Student: What surface does this antibody Fv cover on its target, the HigA family addiction module antidote protein from Duganella?

The target sequence is MSASLQEIHPGEILREEFMKPLGLSEAELVSALDVPGGELIALIAEAGPVTQNLARALAAHFKVSVQFWLNLQAAYDAGMKENGGRQ

The starting design is VH: EVQLVQSGAEVKKPGESLKISCKGSGYTDTDVFIGWVRQMPGKGLEWMGIILLASGHTRYSPSFQGQVTISADKSITTAYLQWSSLKASDTAMYYCARSPIFGGTTFEHWGQGTLVTVSS VL: DIVMTQTPLSSPVTLGQPASISCRSSQSLQSSNSRRGLYWLQQRPGQPPRLLIYEASNRASGVPDRFSGSGAGTDFTLKISRVEAEDVGVYYCMQTEEVPFTFGGGTKVEIK

Tutor: It covers a mostly helical patch. The heavy chain meets hydrophobic target residues, including F18, P21, L22, F62 and F68, while the light chain reaches the charged E12, E17 and K20. Numbering is sequential along each chain. All structures and outcomes here are computed, not measured.

Student: Does heavy-chain H57L make the binder stick better?

Tutor: Yes, it improves predicted binding, and this candidate becomes the current lead. In CDR-H2, histidine touches target L22 and hydrogen-bonds to H61. Leucine gives up that bond but touches both residues and adds F62, suggesting that nonpolar packing is worth more here.

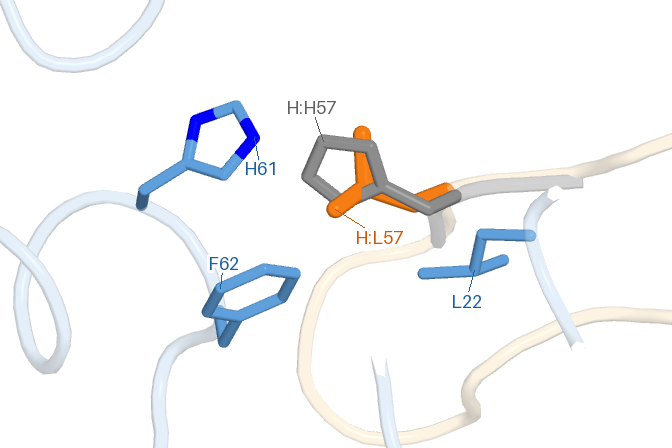
Heavy-chain H57L, with the old side chain gray, the new one orange, and target L22, H61 and F62 blue. In every panel, a dashed line is a polar contact in that particular model; a bond that most other predictions lack is treated as absent in the text.

Student: What consequence does heavy-chain A54W have for that lead?

Tutor: Predicted binding becomes much weaker. This CDR-H2 alanine rests against target K63, whereas the tryptophan candidate cannot be placed reliably. There may be too little room for its rings.

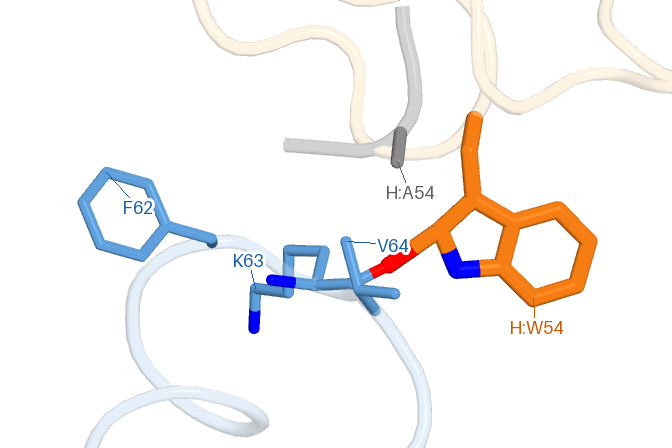
Heavy-chain A54W beside target F62, K63 and V64.

Student: Does heavy-chain T105F reduce the hold on the target?

Tutor: Yes, the modelled hold is greatly reduced. The threonine, in CDR-H3, lies against target P21, and with phenylalanine no dependable binding arrangement emerges. Crowding is a plausible cause.

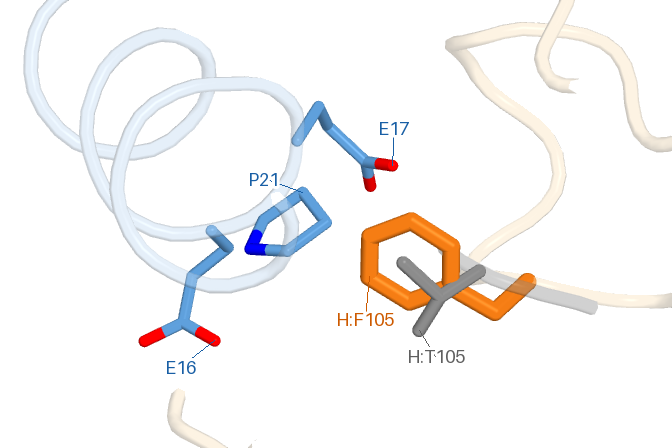
Heavy-chain T105F with target E16, E17 and P21.

Student: Does heavy-chain R59V improve binding?

Tutor: No, it makes predicted binding far worse. Arginine reaches from CDR-H2 to touch target L22 and G23 and hydrogen-bonds to the G23 backbone. Valine keeps only L22, being short and lacking a side-chain donor. New hydrogen bonds from light-chain S32 and N33 to target E16 and E12 apparently cannot compensate.

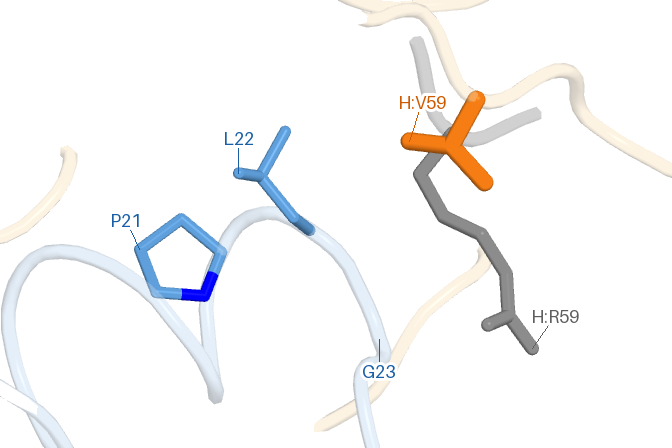
Heavy-chain R59V near target P21, L22 and G23.

Student: What effect does heavy-chain F102V have?

Tutor: Essentially none on computed binding, so the current lead stays. This CDR-H3 phenylalanine reaches target I13, F68 and L72, while valine reaches only F68. A smaller hydrophobic group seems sufficient.

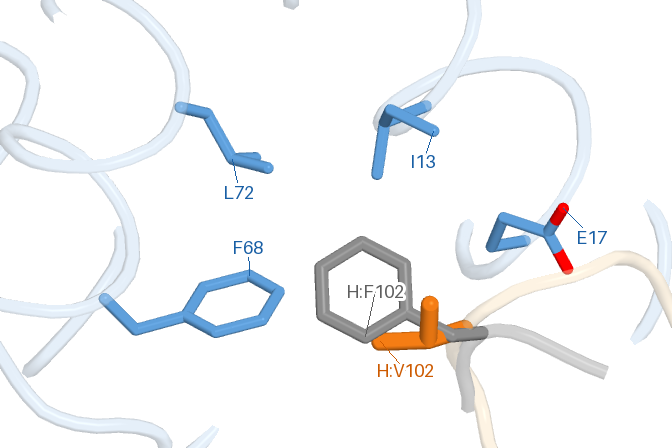
Heavy-chain F102V with target I13, E17, F68 and L72.

Student: Does heavy-chain S55V/light-chain V99T loosen the hold?

Tutor: Yes, the predicted hold is much looser. In the current lead, the CDR-H2 serine touches target F62 and K63, and the CDR-L3 valine touches P21 and G23. This candidate's placement is uncertain, and neither the added bulk nor the added polarity can be blamed alone.

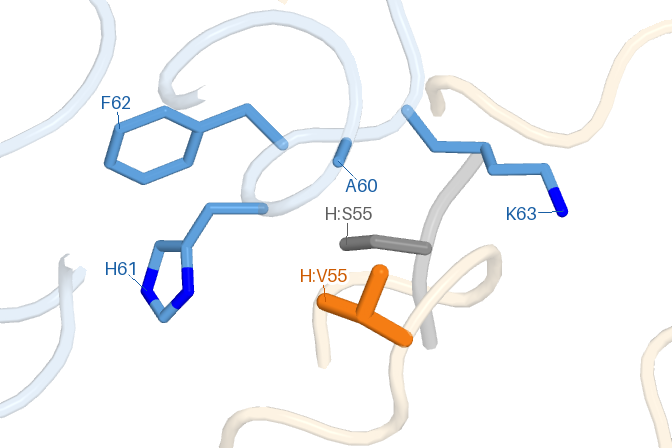
Heavy-chain S55V beside target A60, H61, F62 and K63.

Student: Does heavy-chain A54G help the binder stick?

Tutor: No, expected binding stays roughly where it was, and alanine is kept. Glycine only grazes target K63, where alanine packs. Heavy-chain F102 also loses target L72, and heavy-chain T105 loses P21. The methyl group appears dispensable.

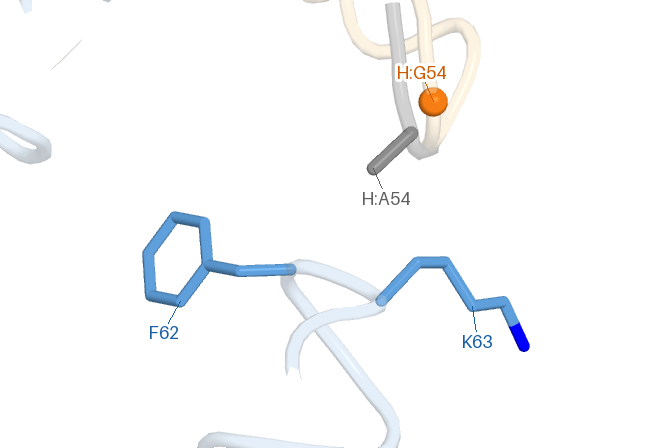
Heavy-chain A54G next to target F62 and K63.

Student: What follows from heavy-chain F33I/light-chain R35Y?

Tutor: Modelled binding becomes far weaker, with no trustworthy structure for the complex. The mutations remove a CDR-H1 ring lying against target E17, P21 and L22, and a CDR-L1 arginine forming a salt bridge with E17. Either loss, or both, could be responsible.

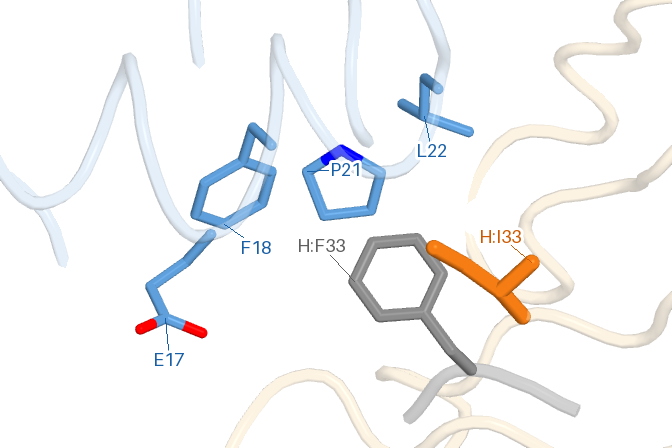
Heavy-chain F33I with target E17, F18, P21 and L22.

Student: Does heavy-chain D31L/F33L reduce the hold?

Tutor: Yes, the predicted hold drops sharply. In CDR-H1, the original aspartate touches target V64, and the phenylalanine covers E17, P21 and L22, but where the leucines sit is unresolved. Losing the ring is again a suspect, though this pair does not isolate it.

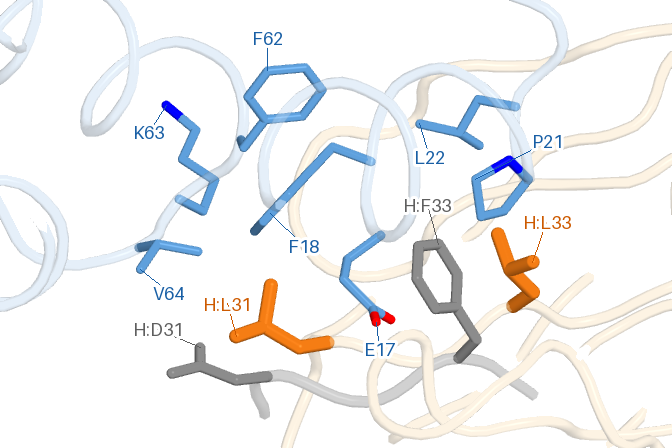
Heavy-chain D31L/F33L with target residues including E17, P21, L22 and V64.

Student: Does heavy-chain L52F make the binder stick better?

Tutor: Yes, predicted binding improves, and this CDR-H2 mutation joins heavy-chain H57L in the current lead. Phenylalanine keeps leucine's contacts with target F18 and F62 and extends to V64. It probably fills this hydrophobic patch more fully, although heavy-chain T105 loses touch with target P21.

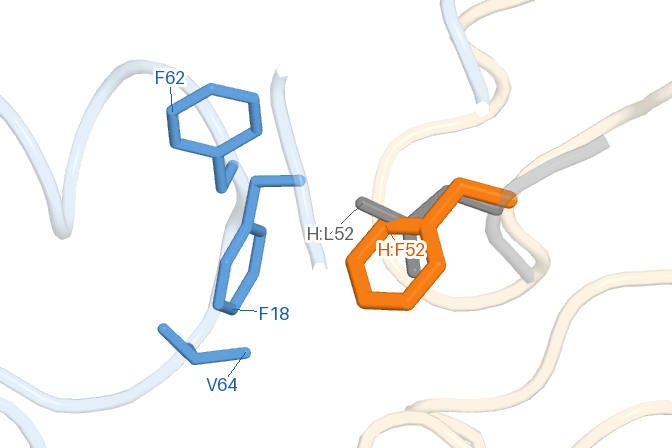
Heavy-chain L52F beside target F18, F62 and V64.

Student: What does heavy-chain F52S/A54M do to binding?

Tutor: Computed binding becomes weaker. Serine makes no lasting contact where phenylalanine meets target F18, F62 and V64. Methionine reaches F18 and V64 in place of alanine's K63, and nearby contacts rearrange, but this seemingly does not replace the ring. The separate effects remain unknown.

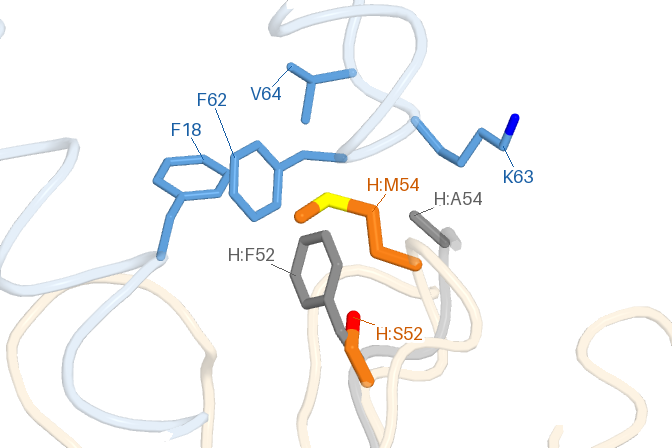
Heavy-chain F52S/A54M with target F18, F62, K63 and V64.

Student: Does heavy-chain I101R/light-chain F101L weaken the hold?

Tutor: No, the predicted hold is about the same, and the current lead stands. The CDR-H3 isoleucine lies against target E17 and F18, and the CDR-L3 phenylalanine brushes P21; neither replacement makes a consistent contact. New packing of heavy-chain T105 against target P21 and light-chain R35 against E16 may offset the losses.

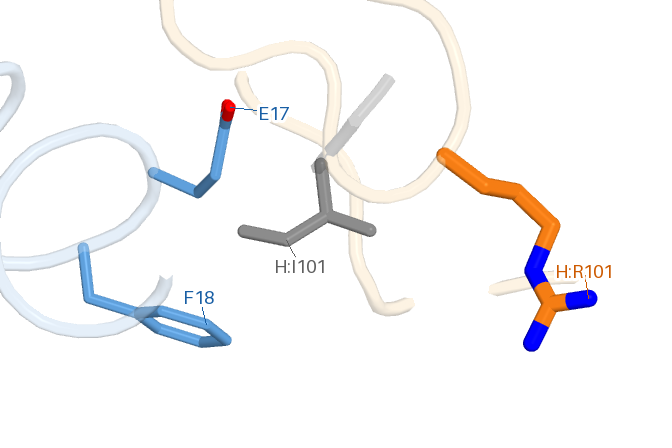
Heavy-chain I101R near target E17 and F18.

Student: Does heavy-chain F33D improve binding?

Tutor: No, it makes modelled binding far worse. Phenylalanine covers target P21 and L22, whereas aspartate finds no stable partner and the binder sits differently. A negative charge probably suits neither those nonpolar residues nor the nearby target E17.

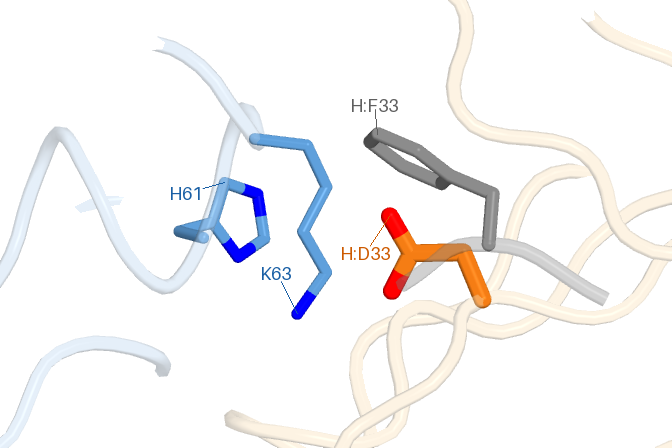
Heavy-chain F33D, with the old binder laid onto the new pose and target H61 and K63 drawn.

Student: What consequence does heavy-chain F33Y/L57F have?

Tutor: Predicted binding is practically unchanged, so neither mutation is carried forward. Tyrosine keeps target P21 and L22 and adds packing and a backbone hydrogen bond at E17. Phenylalanine, like the leucine it replaces, meets target L22, H61 and F62. Both seem tolerated, though opposing effects could cancel.

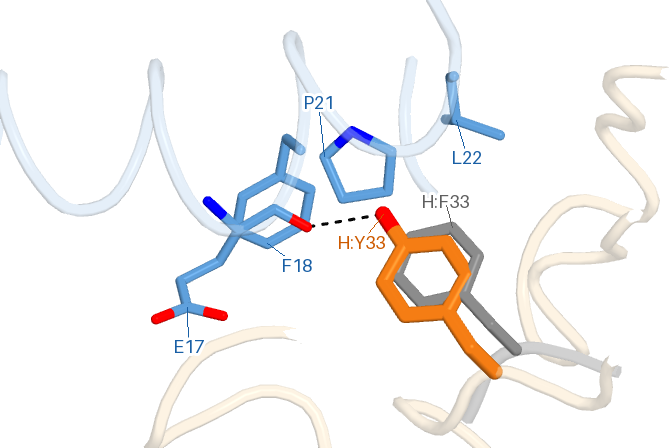
Heavy-chain F33Y with target E17, F18, P21 and L22.

Student: Does heavy-chain F33K reduce the hold?

Tutor: Yes, the expected hold is greatly reduced. Lysine keeps target P21 and gains a salt bridge and a backbone hydrogen bond with E17, but loses L22. Heavy-chain F52 also shifts from target F62 and V64 to P21 and L22. The charge pair apparently cannot repay the disrupted packing.

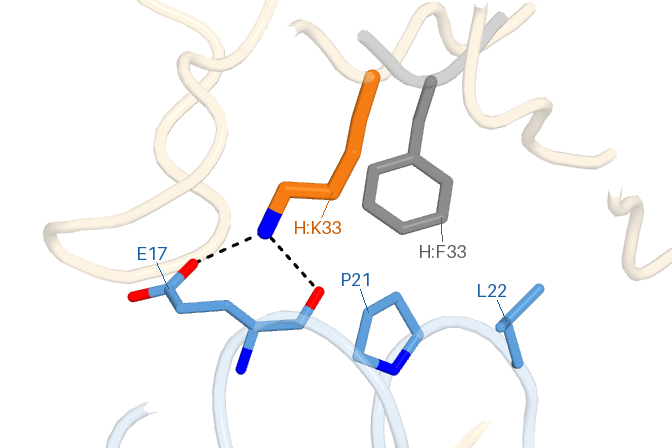
Heavy-chain F33K beside target E17, P21 and L22.

Student: Does heavy-chain F102H help the binder stick?

Tutor: No, it makes predicted binding worse. In the current lead, phenylalanine rests against target I13 and F68, while histidine leaves both and only grazes E17. Light-chain R35 gains a salt bridge with target E12, and light-chain F101 settles against target P21, apparently without making up the difference. Since the smaller valine is tolerated here in an earlier lead, histidine's polarity is a likelier cause than its size.

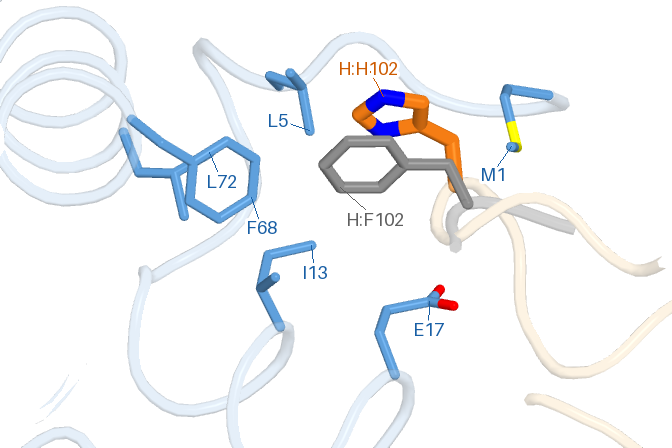
Heavy-chain F102H with target residues including I13, E17, F68 and L72.

Student: What effect does heavy-chain G103R/G104A have?

Tutor: Predicted binding becomes stronger, making this candidate the current lead. Heavy-chain G103 only skims target E17, while R103 hydrogen-bonds to it through its own backbone. Heavy-chain A104 retains glycine's backbone bond to target E17 and adds packing against E17 and P21, and heavy-chain T105 regains P21. Replacing flexible glycines may steady the CDR-H3 loop, but neither mutation earns the credit alone.

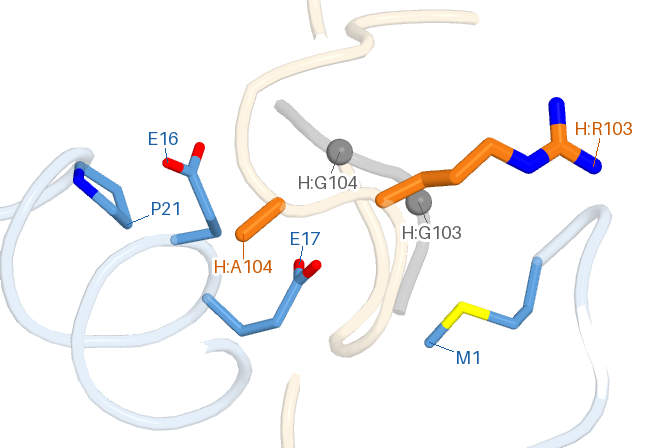
Heavy-chain G103R/G104A with target M1, E16, E17 and P21.

Student: Which design is best overall?

Tutor: That last candidate, which carries heavy-chain L52F/H57L/G103R/G104A and an unchanged light chain. It is predicted to bind far better than the starting design, and its interface is modelled with confidence.

Its sequence is VH: EVQLVQSGAEVKKPGESLKISCKGSGYTDTDVFIGWVRQMPGKGLEWMGIIFLASGLTRYSPSFQGQVTISADKSITTAYLQWSSLKASDTAMYYCARSPIFRATTFEHWGQGTLVTVSS VL: DIVMTQTPLSSPVTLGQPASISCRSSQSLQSSNSRRGLYWLQQRPGQPPRLLIYEASNRASGVPDRFSGSGAGTDFTLKISRVEAEDVGVYYCMQTEEVPFTFGGGTKVEIK

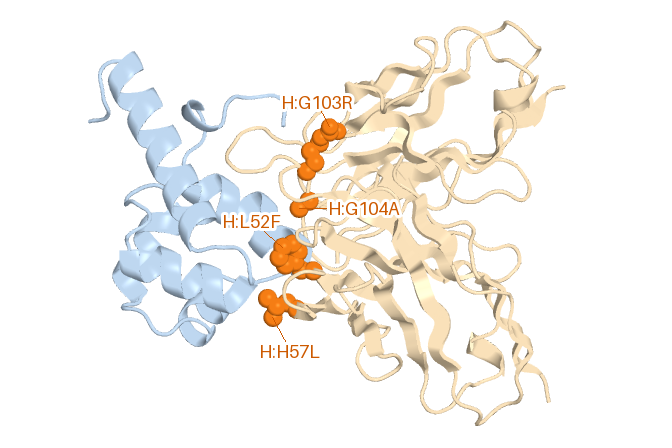
The whole final complex, with the target pale blue, the binder pale orange, and the side chains that differ from the start as orange spheres.

Student: What does this target want from a binder?

Tutor: The predictions favor hydrophobic cover over target F18, P21, L22, F62 and V64. That means an aromatic ring at heavy-chain 33, phenylalanine at heavy-chain 52, and a nonpolar residue such as leucine at heavy-chain 57. Heavy-chain 102, facing target F68, accepts either phenylalanine or valine.

Around that core, they favor arginine at heavy-chain 59, which in the final model hydrogen-bonds to the backbone of target L22 and G23 and forms a salt bridge with E28. They also favor heavy-chain R103 and A104 as a pair, in a loop whose backbone hydrogen-bonds to target E17. Light-chain R35 and E97 supply salt bridges to target E17 and K20, though no candidate isolates their worth.

The predictions argue against a charge of either sign at heavy-chain 33, a large ring at heavy-chain 54 or 105, a short nonpolar residue at heavy-chain 59, and histidine at heavy-chain 102.